Designing a nanobody against a DUF4440 domain-containing protein from Bacilli

Target sequence: MNNIKEVLNGYFVAWNEGFISKNGDGIRGYMSKSFVGYWAHSSIDHPEPYYYDYDLNSVLNQMNNAEKSFEVVTITERKNGEEYIISGRETNEINGEPYAAQCMFVWRKEDGEWKLLREYIELER

Starting nanobody, numbered sequentially along the chain: QVQLVETGGGLVQAGGSLRLSCAASGRTEYIYVSAWFRQAPGTEREFVALIKFPPKIKYADSVKGRFVISRDNDKNMAYLQMNSLKSEDTAIYYCGATERGTDEDLREEEAYDYWGQGTQVTVSS

Predicted structure:
Amino acid sequence: MNNIKEVLNGYFVAWNEGFISKNGDGIRGYMSKSFVGYWAHSSIDHPEPYYYDYDLNSVLNQMNNAEKSFEVVTITERKNGEEYIISGRETNEINGEPYAAQCMFVWRKEDGEWKLLREYIELER
Amino acid sequence: QVQLVETGGGLVQAGGSLRLSCAASGRTEYIYVSAWFRQAPGTEREFVALIKFPPKIKYADSVKGRFVISRDNDKNMAYLQMNSLKSEDTAIYYCGATERGTDEDLREEEAYDYWGQGTQVTVSS
Repeated sequence: MNNIKEVLNGYFVAWNEGFISKNGDGIRGYMSKSFVGYWAHSSIDHPEPYYYDYDLNSVLNQMNNAEKSFEVVTITERKNGEEYIISGRETNEINGEPYAAQCMFVWRKEDGEWKLLREYIELER
Repeated sequence: QVQLVETGGGLVQAGGSLRLSCAASGRTEYIYVSAWFRQAPGTEREFVALIKFPPKIKYADSVKGRFVISRDNDKNMAYLQMNSLKSEDTAIYYCGATERGTDEDLREEEAYDYWGQGTQVTVSS
């Protein structure tokens, strides 16, 4: 439980470092090779997936003054402690304005390391 | 409601360059696709380029290698850098944006919820 919270915090630190460096390698280091993500909002019924190799540098280069944070709501242990489902609220603060999303993450232990396997991000209205 | 305004059009000689800008205002936080279309006299509005999240960039075959689309989310700006301009690039260029759609739909003008008023690009020989 507390280990996975530390991993999750490190993931968000990597995002915030990436917003400065414009290099997504730290973020990708947390991702499973089997990663699948979805980004949506209430007007999108069929969000398209993105995968391990998605263009993180393009995302980082589109935001110059951004800060990402996350508030955990639930943590569910699965598969005898080898997997966690985490739900919560992610906030992107862009030029001081907060933009919040409801998020679900799946983290899986792979070769002794925790990797982000799945993410679903739904932007709040 | 979102408002889009194009700037940067003008008269340029063949082989020259122009950079178009599209400024978005209003409720822009849900705009995940920005696109450029163009319309020459006597034709229908045709797709030029798009940039979206999940991160993907697409170009019409006629402009690949010459035009570059980009976005700055901090400033709510989309740009079209047009290089090696040809007389057939003469058109009114329109910036479009949408909160929804799939990759297959996004080459169609009907996929876009918001449009600017257009900016004239004229390429002389």

All structures and outcomes below are predictions from a structural model and have not been verified by measurement.

The first design replaces Y with R at position 32 and I with R at position 51. It is predicted to bind much more weakly than the starting nanobody, our initial reference. Binder Y32, in CDR1, rests against target W39 and I44, while I51, in CDR2, only grazes target Q62. A charged arginine is probably a poor partner for that nonpolar patch, but the variant has no reliable pose in which to check.

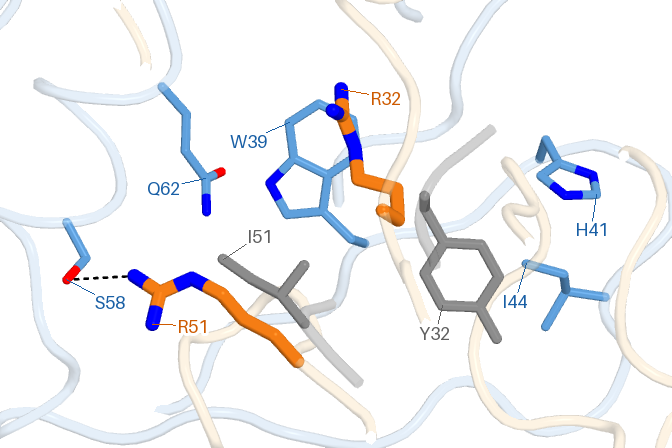
Y to R at position 32 and I to R at position 51 near target W39, I44 and Q62, with old side chains gray, new ones orange and target residues blue. Dashes in these pictures mark polar contacts in a single prediction; the description keeps to bonds found in a majority of the models.

With P to A at position 54, T to I at position 102 and D to N at position 103, predicted binding is much weaker, and the model cannot place the binder with confidence. In the reference, binder P54 lies against target Y50, whereas the two CDR3 residues make little or no contact. Proline both stiffens a loop and stacks well on aromatic rings, so its loss is a plausible cause.

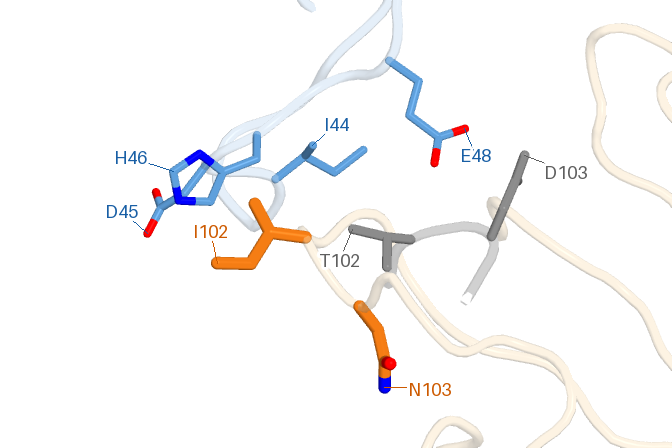
T to I at position 102 and D to N at position 103, laid onto the reference pose near target D45, H46 and E48.

Y to K at position 30, I to V at position 51 and P to G at position 55 give a design predicted to bind more weakly. Binder Y30 normally packs against target L123, E124 and R125 and hydrogen bonds to the E124 backbone, and P55 touches target Y54, D55 and V59. Lysine lacks the flat ring and glycine loosens the loop. Either could matter, and no dependable pose emerges.

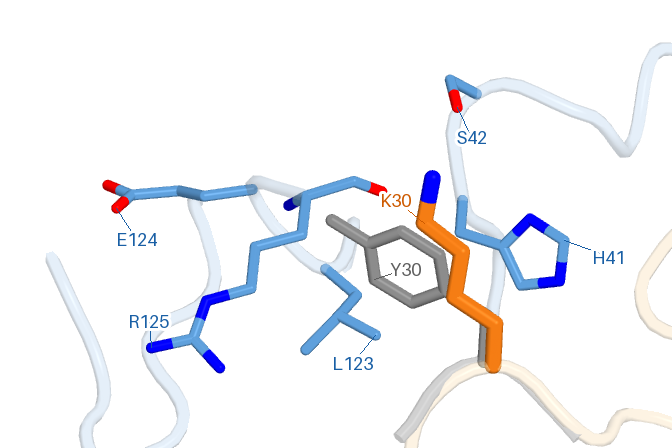
Y to K at position 30 near target H41, L123, E124 and R125.

Next come E to A at position 29, Y to W at position 32 and E to T at position 99. The nanobody is predicted to bind far more weakly, and its placement is uncertain. In the reference, binder E29 touches target Y99, and the backbone of binder E99 hydrogen bonds to target H41. Tryptophan keeps position 32 aromatic but may be too bulky beside target W39 and I44.

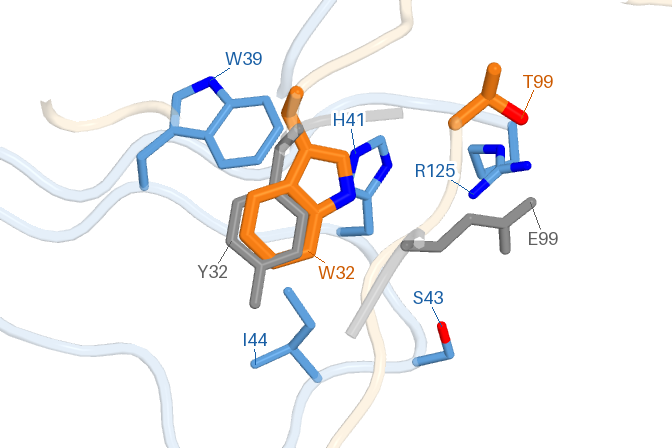
Y to W at position 32 and E to T at position 99 near target W39, H41, I44 and R125.

Combining Y to R at position 32, T to A at position 98 and R to E at position 100 weakens predicted binding greatly, leaving no trustworthy pose. Binder T98 has no stable contact, and R100 only brushes target S43 and I44. Suspicion falls again on the ring lost from position 32, although the charge reversal at 100 could contribute.

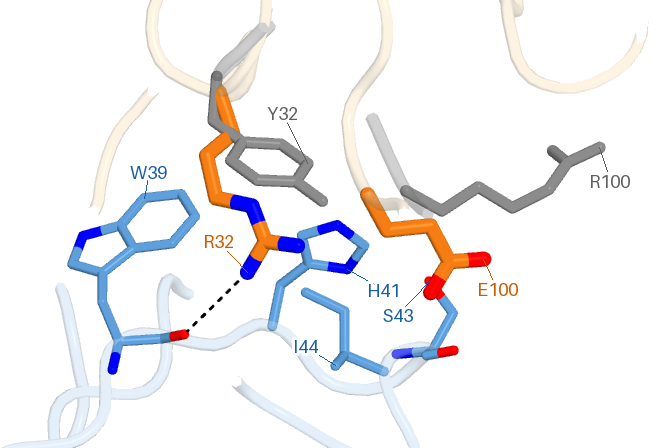
Y to R at position 32 and R to E at position 100 near target W39, S43 and I44.

A design with Y to F at position 32 and F to G at position 53 is predicted to bind much more weakly. The first replacement removes just a hydroxyl, while the second removes a whole ring that sits against target W39, Y50 and V59. The lost hydrophobic packing is the likelier explanation, but the two are not tested apart and the pose is unresolved.

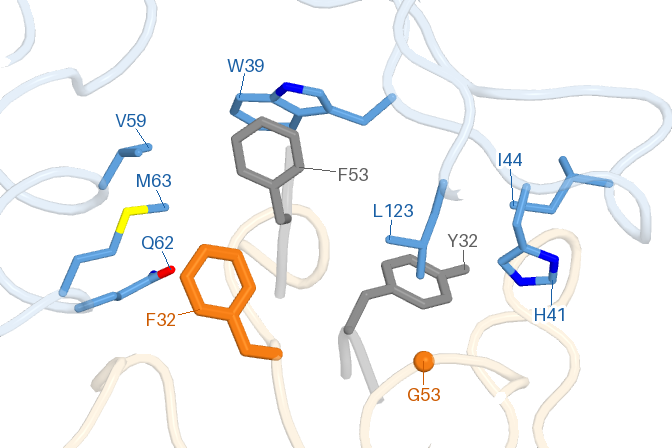
Y to F at position 32 and F to G at position 53 near target W39, I44 and V59.

With K to Y at position 58 and E to P at position 109, the nanobody is predicted to bind more tightly and becomes the reference. Neither position, in CDR2 and CDR3 respectively, touches the target steadily before or after. Elsewhere, the backbone of binder D74 loses a hydrogen bond to target N95. The contacts do not explain the gain.

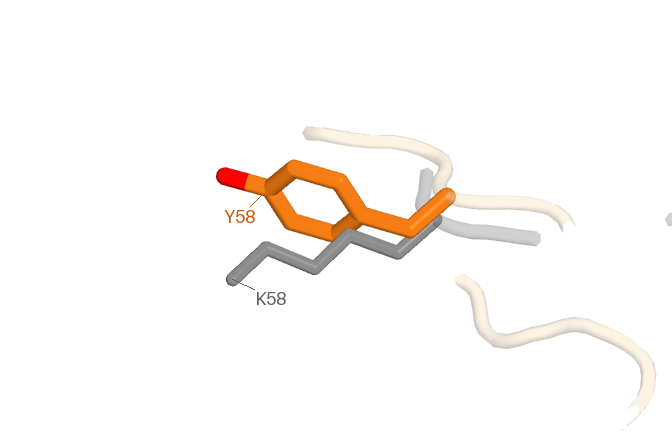
K to Y at position 58, with no target residue close enough to be drawn.

G to H at position 101 with D to F at position 103 is predicted to bind far more weakly than this new reference. There, binder G101 skims target S43 and I44, and D103 lies against target H46. Two rings may crowd CDR3 against this target loop, though the model finds no convincing arrangement to show it.

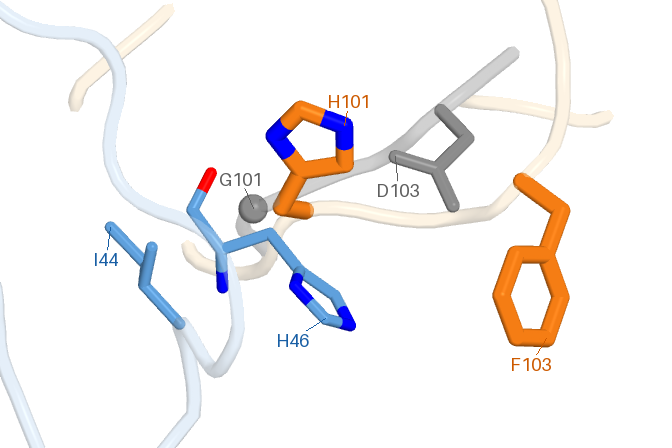
G to H at position 101 and D to F at position 103 near target I44 and H46.

After Y to W at position 30 and E to W at position 99, predicted binding is much weaker and the pose is unreliable. In the reference, both binder residues hydrogen bond through their backbones to target H41, and Y30 also contacts target L123 and R125. Two tryptophans may not fit so close to the same histidine.

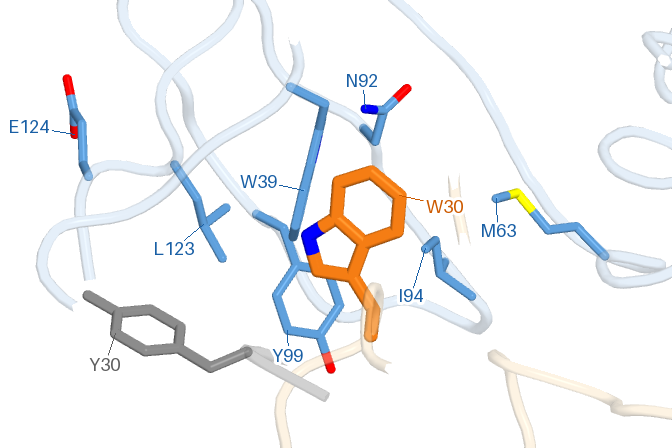
Y to W at position 30, laid onto the reference pose near target N92, I94, Y99 and L123.

The design with E to T at position 29 and D to T at position 103 is predicted to bind more weakly. Binder T103 keeps the contact with target H46, but the shorter T29 only grazes target Y99 and L123. Neighboring binder Y30 loses its hold on target H41, while D74 gains hydrogen bonds to target N64 and N95. A shift in CDR1 may be the cost, though neither replacement is isolated.

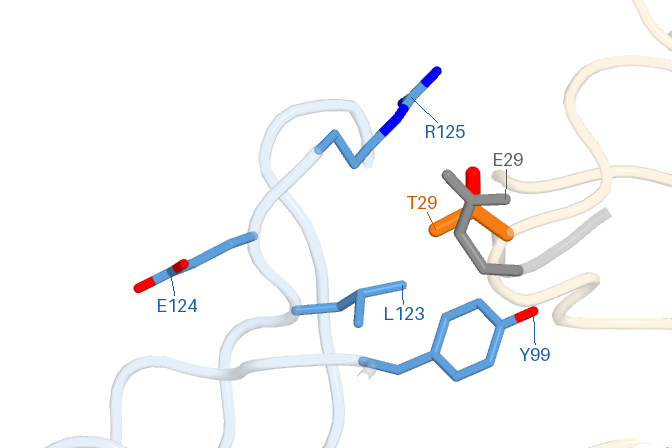
E to T at position 29 near target Y99, L123 and R125.

E to L at position 29, I to G at position 31 and R to K at position 100 yield a design predicted to bind more tightly, and all three are carried forward. Binder L29 leaves target Y99, and binder T28 takes its place. G31 comes near target W39 and H41, and K100 settles against target S43. Binder Y30 trades target H41 and R125 for packing on I94 and a hydrogen bond to N92. Glycine's flexibility may let CDR1 reseat, but the credit belongs to the group.

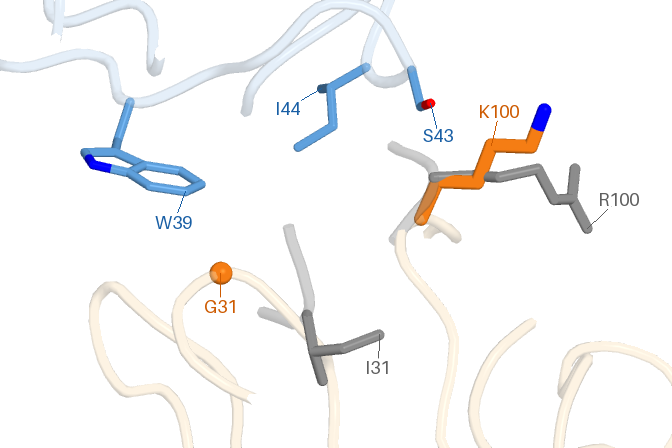
I to G at position 31 and R to K at position 100 near target W39, S43 and I44.

P to A at position 55, made alone, is predicted to tighten binding and enters the reference. The proline touches target S58 and V59, whereas the alanine touches target Y54 and D55. Nearby, binder K52 gains a salt bridge to target E48, and target Q62 gains packing from binder I51 and a hydrogen bond from the P54 backbone. Removing the ring probably lets CDR2 settle better. The earlier glycine here came with other replacements, so it is not a fair comparison.

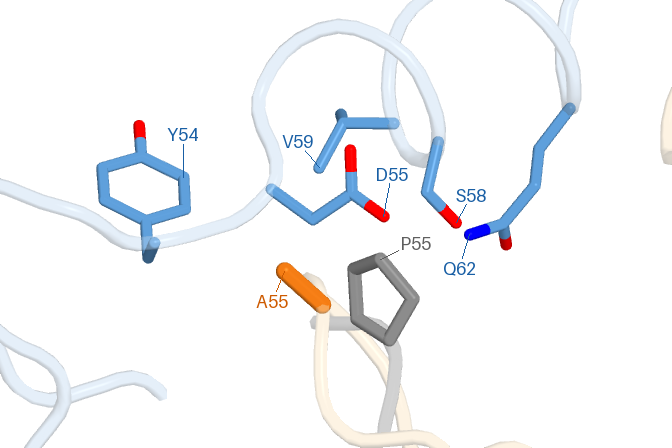
P to A at position 55 near target Y54, D55, S58 and V59.

With I to K at position 57 and T to D at position 102, the design is predicted to bind more tightly and becomes the reference. Position 57 stays at the fringe of target S58. Binder D102 hydrogen bonds to the backbone of target E48, which threonine only brushed, although this brings two negative charges close. Binder Y58 also bonds to E48, P54 gains packing on target Y54, and R71 replaces I51 against target Q62. These gains apparently outweigh the repulsion and the loss of binder Y30 and F53 contacts with target M63.

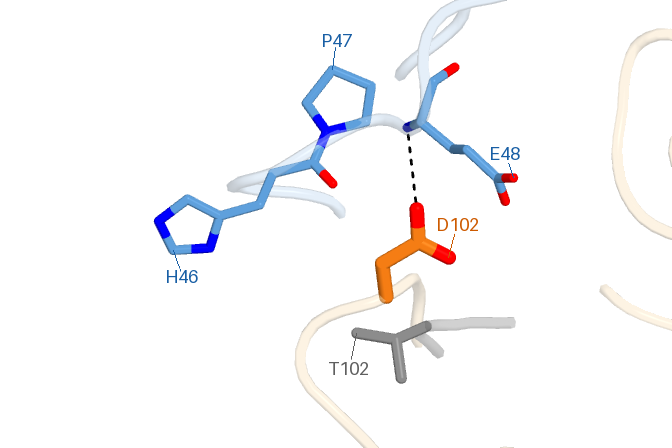
T to D at position 102 near target H46, P47 and E48.

F to Y at position 53 with D to S at position 102 is predicted to bind about as tightly as the reference, which is kept. Either ring packs on target W39, and binder Y30 regains target M63. Serine gives up both the hydrogen bond to target E48 and the repulsion, so the two effects may cancel.

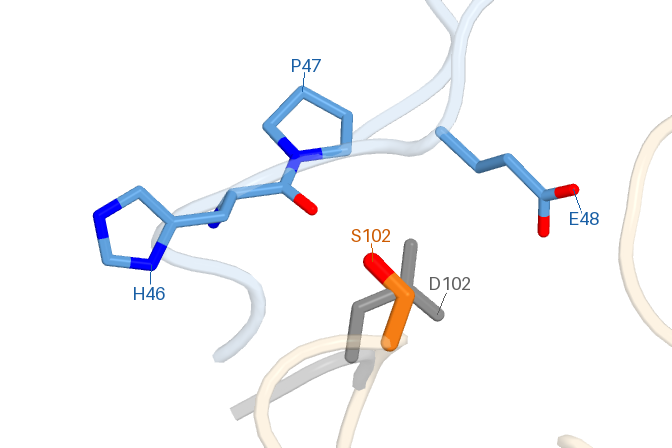
D to S at position 102 near target H46, P47 and E48.

Y to E at position 30, on its own, is predicted to bind much more weakly, with no credible pose. The tyrosine lies against target I94, Y99 and L123 and hydrogen bonds to target N92. Glutamate would put a charge into this largely nonpolar site without supplying the ring, which likely explains the large loss.

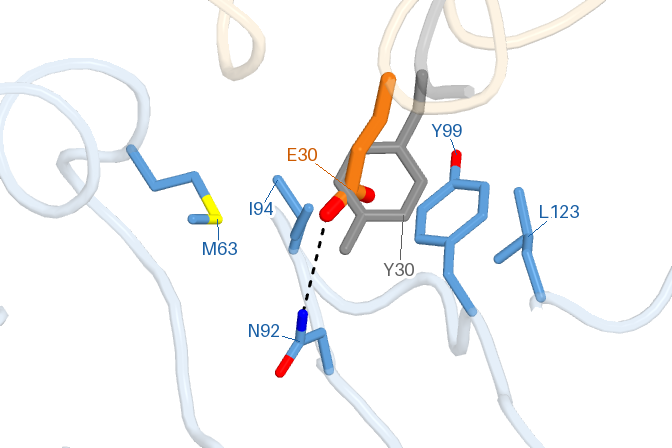
Y to E at position 30 near target N92, I94, Y99 and L123.

T to I at position 28 with G to R at position 101 is predicted to bind more weakly. Binder I28 keeps the contact with target Y99, and R101 only grazes target S43. Binder E99 loses its hydrogen bond to target H41, and D102 its bond to target E48. As with histidine earlier, a large side chain at 101 may displace CDR3.

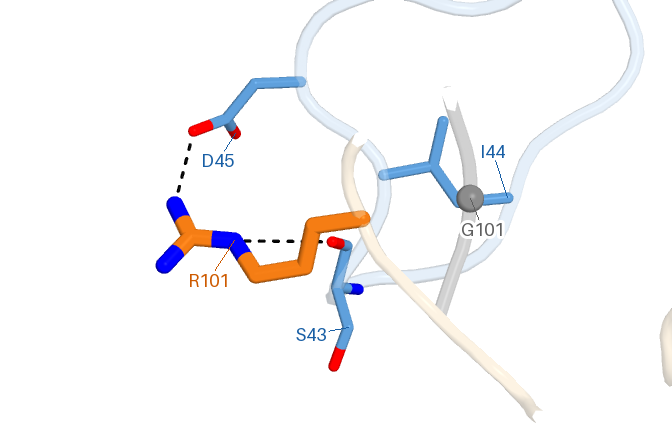
G to R at position 101 near target S43, I44 and D45.

The best design overall carries L29, G31, A55, K57, Y58, K100, D102 and P109. It has a confidently modelled interface and is predicted to bind much more tightly than the start.

Final sequence: QVQLVETGGGLVQAGGSLRLSCAASGRTLYGYVSAWFRQAPGTEREFVALIKFPAKKYYADSVKGRFVISRDNDKNMAYLQMNSLKSEDTAIYYCGATEKGDDEDLREPEAYDYWGQGTQVTVSS

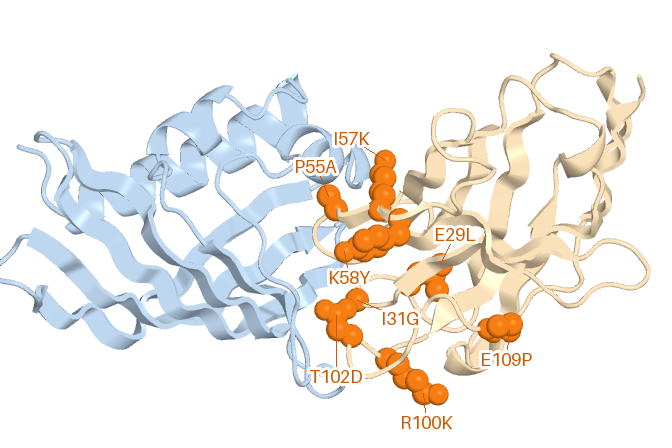
The final complex, with the target pale blue, the binder pale orange and side chains that differ from the start as orange spheres.

For this target, the predictions most clearly favor tyrosine at binder position 30, with its ring against target I94, Y99 and L123 and a hydrogen bond to N92. In CDR2 they favor an aromatic F or Y at 53 against target W39, proline at 54 against target Y50 and Y54, and alanine over proline at 55. Target E48 takes polar partners: binder K52, Y58 and, at its backbone, D102, where serine seems tolerated. Binder framework residues 71 to 74, never varied, supply hydrogen bonds to target Q62, N64, N65 and N95.

The predictions also favor glycine at binder positions 31 and 101, with the backbones of G31 and E99 bonding to target H41. They argue against a charge at position 30 and, less firmly because the replacements came in groups, against replacing Y32, stripping the ring from position 53, or adding bulk at positions 99, 101 and 103.